# Fitting a nanobody to a response regulatory domain

This site on a bacterial response regulatory domain-containing protein poses a mixed chemical problem. A binder must cover exposed leucine, isoleucine, valine and methionine side chains while accommodating the charged residues and polar loop backbone beside them. All structures and binding outcomes here are computed, not measured.

Target sequence: MAPSPRKVLFVEDEAALQYSYERFFEGKYTMAYAPNGAEAMRQLSTFQPDVLVLDMRLPDTDGIALLQRIRETQPTLPVVVTTAYVSMEPLMNVLDLGHSRYLVKPYELSELAAAIDAAG

Starting nanobody: QVQLQESGGGLVQAGGSLRLSCAASGYTESILAMAWYRQAPGKEREFVAAITRGGKTNYADSVKGRFTISRDNAKNTVYLQMNSLKPEDTAVYYCAALSTRSSDLELYWGQGTQVTVSS

The predicted pose of the binder on its target:
Amino acid sequence: MAPSPRKVLFVEDEAALQYSYERFFEGKYTMAYAPNGAEAMRQLSTFQPDVLVLDMRLPDTDGIALLQRIRETQPTLPVVVTTAYVSMEPLMNVLDLGHSRYLVKPYELSELAAAIDAAG
Amino acid sequence: QVQLQESGGGLVQAGGSLRLSCAASGYTESILAMAWYRQAPGKEREFVAAITRGGKTNYADSVKGRFTISRDNAKNTVYLQMNSLKPEDTAVYYCAALSTRSSDLELYWGQGTQVTVSS
């Protein structure tokens, strides 16, 4: 049994979503935020999350490129992808990205919680 | 912007073969992967096959061994060779391209080409 809540890094640039996640998940996870790809890479080493929640749209890079970089050092880190695009998942599979779940916006926060809990 | 044009659809008898083409134009250097999807009447659009710029492929279970996706990088064109066609393969076939030009991904779609497999 793990001695502490799962560590979840949210890679998301929208502050409104950050506040929604903080409120909804209070007490469930140890949470950190990265508003862009550069900060996500830094926090992978310093925060060492158990699960990454990755928005495909980021200000400094796209989520595909970021996930490709992440996989160079983190081949098994569970990743929950969030995106506006319904049919992209089979193409992500051929790009060998290894995501655990693929959530299409808009999704309910309970659905995101289920995805996080099922990952890894 | 990316534009996709499918061709090669038509009527074919069960057991026959057909080859679809999809020519990409516009900002094609931003395309990471191209794919074929299909939509039968009254059903949701479903994945058929995908190919990356580097040539890696993925297939839906229902078409493995019968369909082959390939690409001609010089022409920015992907092909779907469909062999051993069955009536359940009847659908509008759509080409899709996954492109990254900004801080977000874009999935572009063609207009579709009809494939009808008669028994």

Numbering is sequential along each chain rather than by an antibody scheme. Every replacement is in the binder, and each round starts from the reference, the best design so far.

## Round 1: Lys56 to Ser, Thr100 to Arg, Glu106 to Tyr

Lys56 in CDR2 rests on target Val94, while in CDR3 Thr100 meets target Asp62 and Glu106 grazes target Tyr85. The variant is expected to be a weaker binder. It has no reliable pose to show why.

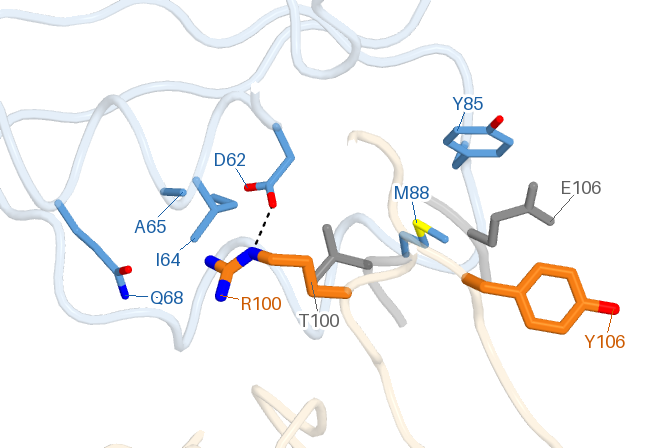
Thr100 to Arg and Glu106 to Tyr near target Asp62 and Tyr85, with old side chains gray, new ones orange and target residues blue. These views use one predicted model apiece and draw its polar contacts as dashes; the text follows the consensus of the predictions, so the two can differ.

## Round 2: Lys56 to Thr, Asp104 to Met

Lys56 contacts target Val94, and CDR3's Asp104 brushes target Arg57 and Asp62. A weaker binder is predicted. Two charges are removed, but the placement is too uncertain to implicate either.

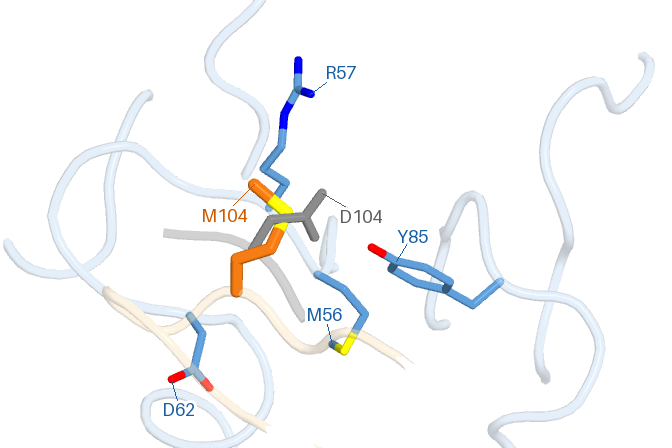
Asp104 to Met, overlaid on the earlier pose, near target Arg57 and Asp62.

## Round 3: Asp104 to Glu, Leu105 to Phe, Glu106 to Val

Leu105 nestles among target Met56, Asp62, Ile64 and Met88, while its acidic neighbors hardly reach the target. This combination is expected to be a weaker binder. No dependable pose emerges, so the cause stays open.

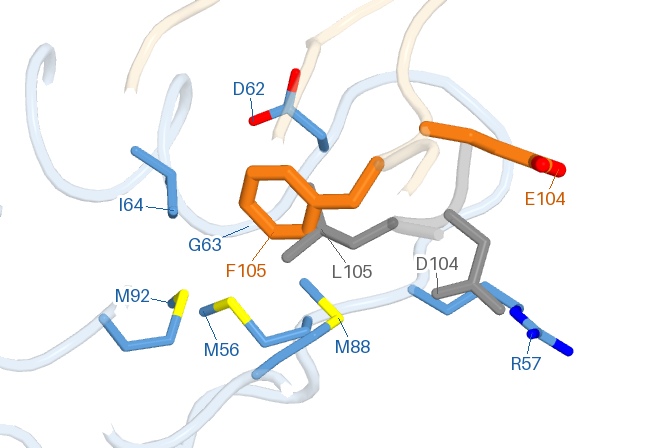
Leu105 to Phe and Asp104 to Glu near target Met56, Arg57 and Ile64.

## Round 4: Thr52 to Ser, Thr100 to Arg, Arg101 to Phe

Thr52 in CDR2 touches target Val94, Thr100 touches target Asp62, and Arg101 has no lasting partner. The result is expected to be a stronger binder and becomes the reference.

Arg100 forms a salt bridge with target Asp62 and reaches target Ala65. Ser52 keeps the valine contact, and Phe101 stays free. The charge pair plausibly helps, although Arg100 also appears in round 1 and cannot take sole credit.

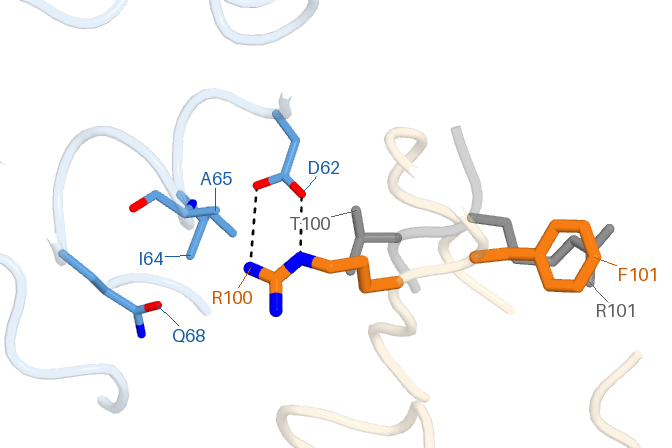
Thr100 to Arg and Arg101 to Phe near target Asp62 and Ala65.

## Round 5: Ala50 to Tyr, Leu105 to Tyr

Ala50 in CDR2 lies against target Leu91 and Val94, and Leu105 occupies the target patch around Met56 and Ile64. The prediction is a much weaker binder. Without a trustworthy pose, crowding by the rings is only a guess.

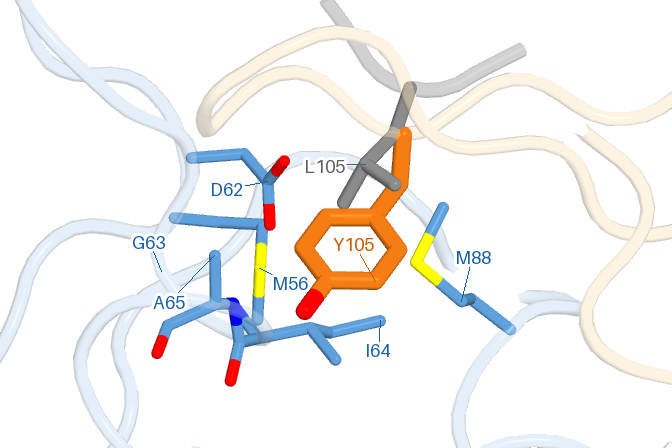
Leu105 to Tyr, overlaid on the earlier pose, near target Met56, Ile64 and Met88.

## Round 6: Leu32 to Ile, Ile51 to Thr, Thr57 to Arg

Leu32 in CDR1 contacts target Ile64, while Ile51 and Thr57 skim target Val94. Predicted binding is about unchanged, so the reference stays. Ile32 touches target Ile64 and Leu95 and the other two remain peripheral, which may explain the tolerance.

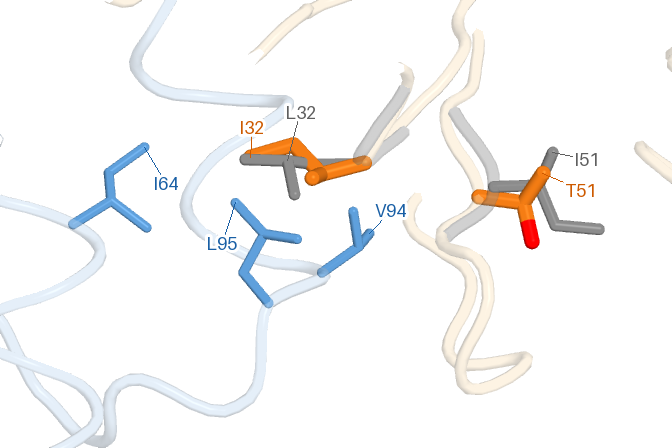
Leu32 to Ile and Ile51 to Thr near target Ile64, Val94 and Leu95.

## Round 7: Leu32 to Tyr, Ser52 to Val, Thr57 to Ile

Leu32 sits on target Ile64 and Ser52 on target Val94, which Thr57 just reaches. These replacements are expected to give a weaker binder. Tyr32 adds a hydrogen bond to target Asp62 and Val52 reaches target Leu95, while binder Asn58 loses its hydrogen bond to target Pro90's backbone. This mixed exchange does not clearly explain the decline.

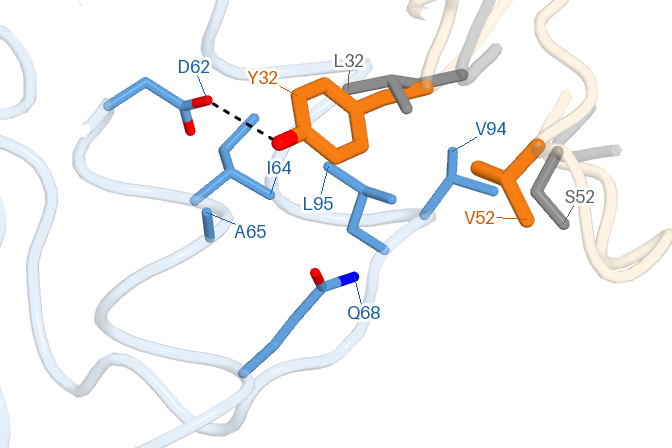
Leu32 to Tyr and Ser52 to Val near target Asp62, Ile64 and Val94.

## Round 8: Lys56 to Ser, Glu106 to Tyr

Lys56 now pairs with target Asp96 as well as touching Val94, and Glu106 grazes target Arg57. The variant is expected to be a comparable binder and is not kept. Ser56 loses the salt bridge, which seems dispensable in this setting, and Tyr106 finds no stable partner.

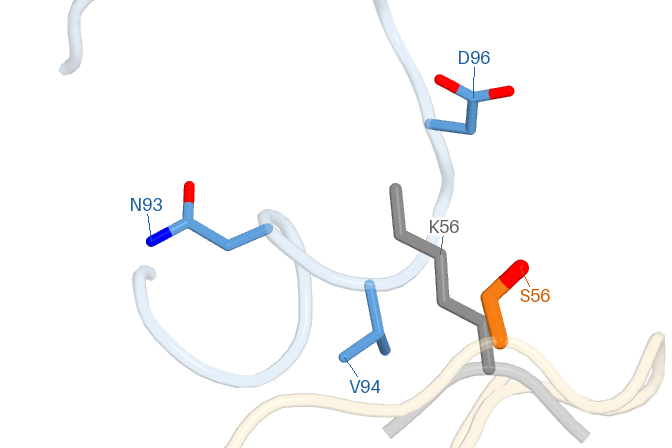
Lys56 to Ser near target Asn93, Val94 and Asp96.

## Round 9: Leu105 to Arg, Glu106 to Tyr

Leu105 covers target Met56, Asp62, Ile64 and Met88, leaving Glu106 at the margin. This pair is expected to make a much stronger binder, and both replacements enter the reference.

Tyr106 takes over the leucine's patch, also contacts target Tyr85, and hydrogen-bonds to the backbone of target Met56 and Gly63. Arg105 only brushes target Tyr85. Nearby, binder Leu98 gains target Ile64 and Met92, and Phe101 settles against target Asp62.

Tyr106 brings no predicted gain in rounds 1 and 8, where Leu105 remains. Arginine probably vacates the patch, admitting a ring that covers nonpolar surface and offers a hydroxyl to exposed backbone.

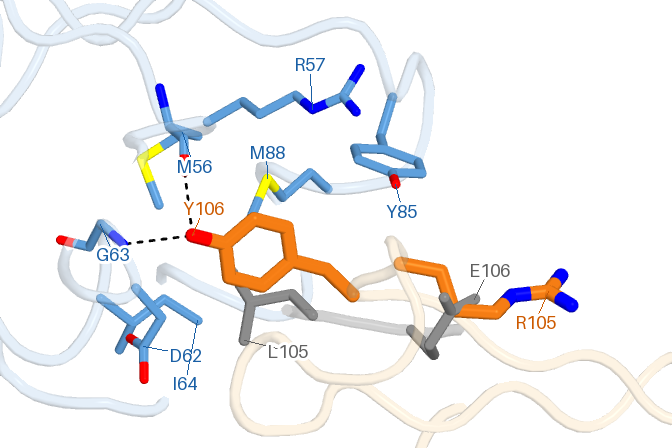
Glu106 to Tyr and Leu105 to Arg near target Met56, Gly63, Ile64 and Tyr85.

## Round 10: Ser52 to Thr, Lys56 to Ser, Phe101 to Val

Ser52 and Lys56 share target Val94, Lys56 also pairs with target Asp96, and Phe101 meets target Asp62. A much weaker binder is expected. Thr52 keeps its contact, but the salt bridge and ring contact disappear. Since round 8 tolerates Ser56, the ring may matter more, though nothing isolates it.

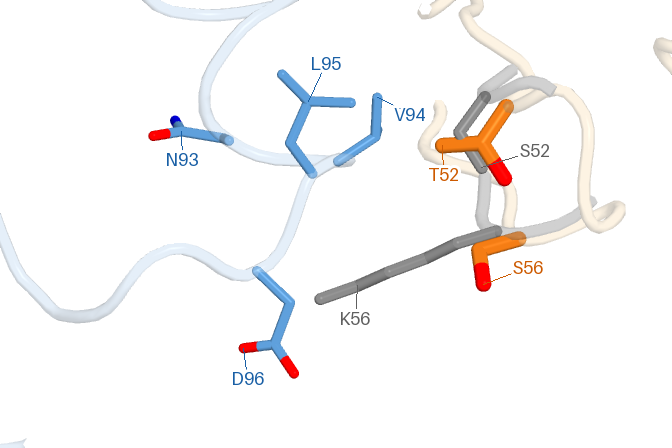
Ser52 to Thr and Lys56 to Ser near target Val94 and Asp96.

## Round 11: Phe101 to Ile, Arg105 to Gly

Phe101 leans on target Asp62, and Arg105 skims target Tyr85. The design is predicted to be a far weaker binder. Ile101 holds no contact, and binder Leu98 and Leu107 lose target Met92 and Tyr85, respectively. Glycine may loosen CDR3.

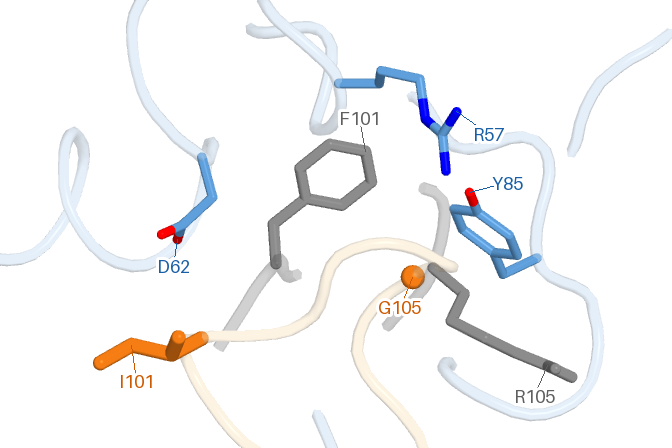
Phe101 to Ile and Arg105 to Gly near target Arg57, Asp62 and Tyr85.

## Round 12: Lys56 to Thr, Asn58 to Pro, Arg105 to Gly

Lys56 engages target Val94 and Asp96, Asn58 lightly meets the target helix around Asn93, and Arg105 is peripheral. The expectation is a much weaker binder. The pose is uncertain, but proline and glycine could both disturb loop shape.

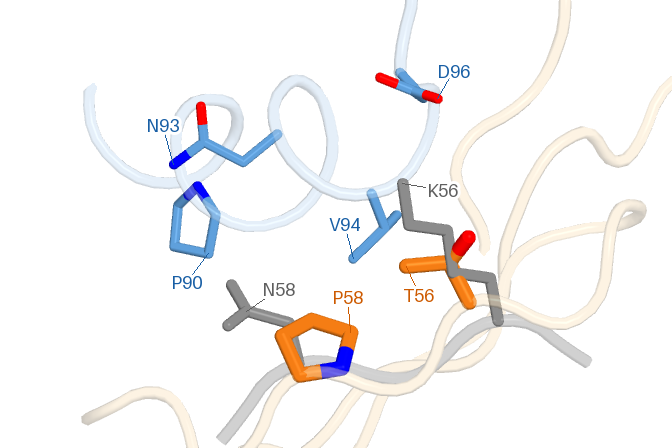
Lys56 to Thr and Asn58 to Pro near target Pro90, Val94 and Asp96.

## Round 13: Arg100 to Tyr, Phe101 to Tyr, Arg105 to Lys

Arg100 now hydrogen-bonds to target Gln68, Phe101 touches target Asp62, and Arg105 grazes target Tyr85. Together the replacements are expected to yield a much weaker binder. Tyr100 scarcely reaches target Asp62 and the other two have no steady partner, suggesting a lost hold on the polar rim.

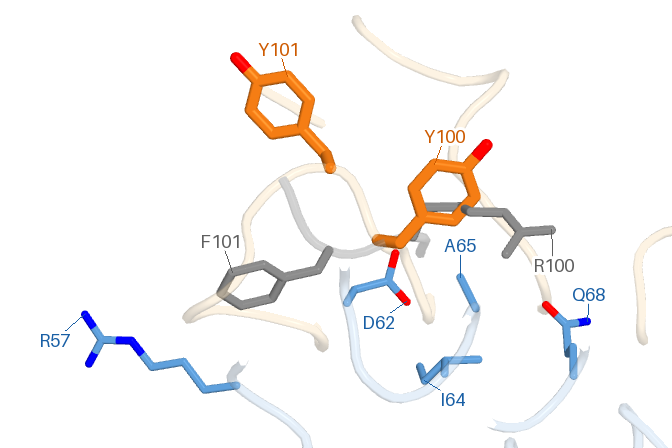
Arg100 to Tyr and Phe101 to Tyr near target Asp62 and Gln68.

## Round 14: Arg100 to Lys, Arg105 to Met, Tyr106 to Leu

Arg100 bonds to target Gln68, Arg105 lies at the edge, and Tyr106 fills the patch around target Met56. A far weaker binder is predicted, with no reliable placement. Leucine cannot make tyrosine's side-chain hydrogen bonds, which is one plausible cause.

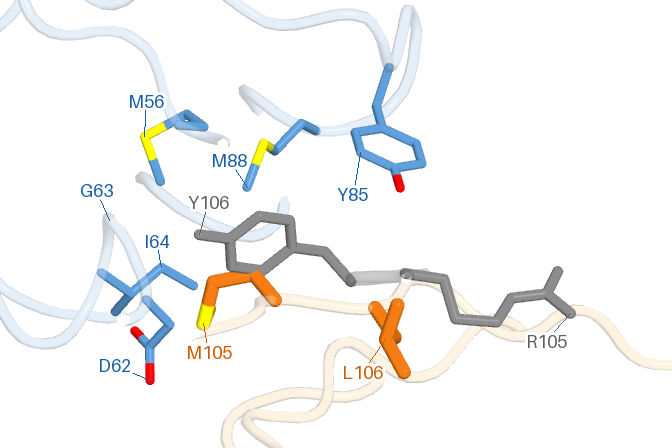
Tyr106 to Leu and Arg105 to Met, overlaid on the earlier pose, near target Met56, Gly63 and Tyr85.

## Round 15: Ser52 to Thr, Arg100 to Pro, Asp104 to Glu

Ser52 touches target Val94, Arg100 bonds to target Gln68, and Asp104 now forms a salt bridge with target Arg57. This variant is expected to be a much weaker binder. Thr52 retains its contact, Pro100 rests on target Asp62 while Phe101 leaves it, and Glu104 touches target Arg57 without bridging. The lost polar links probably contribute.

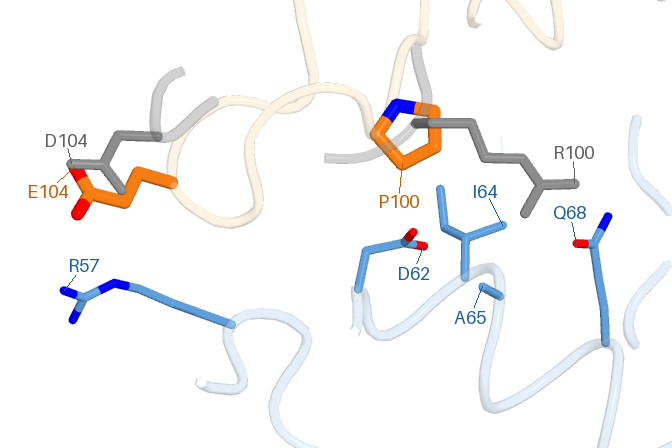
Asp104 to Glu and Arg100 to Pro near target Arg57, Asp62 and Gln68.

## Round 16: Ala35 to Tyr, Ala50 to Val, Phe101 to Trp

Ala35 in CDR1 contacts target Leu91, Ala50 meets target Val94, and Phe101 lies on target Asp62. Enlarging all three is predicted to give a much weaker binder. Crowding is plausible, but no dependable pose confirms it.

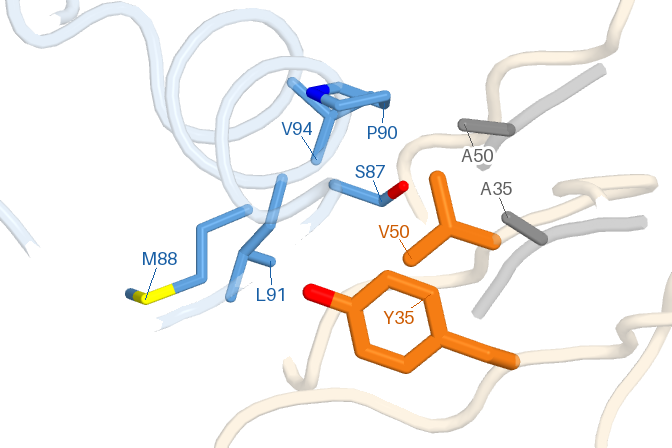
Ala50 to Val and Ala35 to Tyr near target Leu91 and Val94.

## The resulting design

The best design comes from round 9 and carries Thr52 to Ser, Thr100 to Arg, Arg101 to Phe, Leu105 to Arg and Glu106 to Tyr. It is expected to be a much stronger binder than the start, with moderate confidence in its modelled interface.

Final sequence: QVQLQESGGGLVQAGGSLRLSCAASGYTESILAMAWYRQAPGKEREFVAAISRGGKTNYADSVKGRFTISRDNAKNTVYLQMNSLKPEDTAVYYCAALSRFSSDRYLYWGQGTQVTVSS

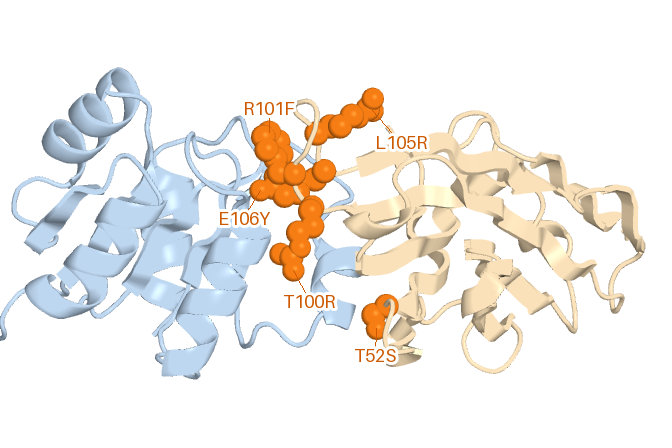
The whole final complex, with the target pale blue, the binder pale orange and changed side chains as orange spheres.

## What this target wants

The predictions favor tyrosine at binder position 106, covering target Met56, Ile64 and Met88 and bonding to nearby backbone, with arginine at 105 apparently leaving it room. At the rim they favor Arg100, Phe101 and Asp104, facing target Gln68, Asp62 and Arg57, respectively.

Binder Leu32, Leu98, Phe47 and small residues at 35, 50 and 52 cover the target's nonpolar helical surface. Binder Tyr37 and Trp109 meet target Ser87, and binder Lys56 pairs with target Asp96.

The predictions disfavor extra bulk at 35 and 50, glycine or aromatic rings at 105, and proline at 58 or 100. Each of these is tried only alongside other replacements, so the individual costs are inferred.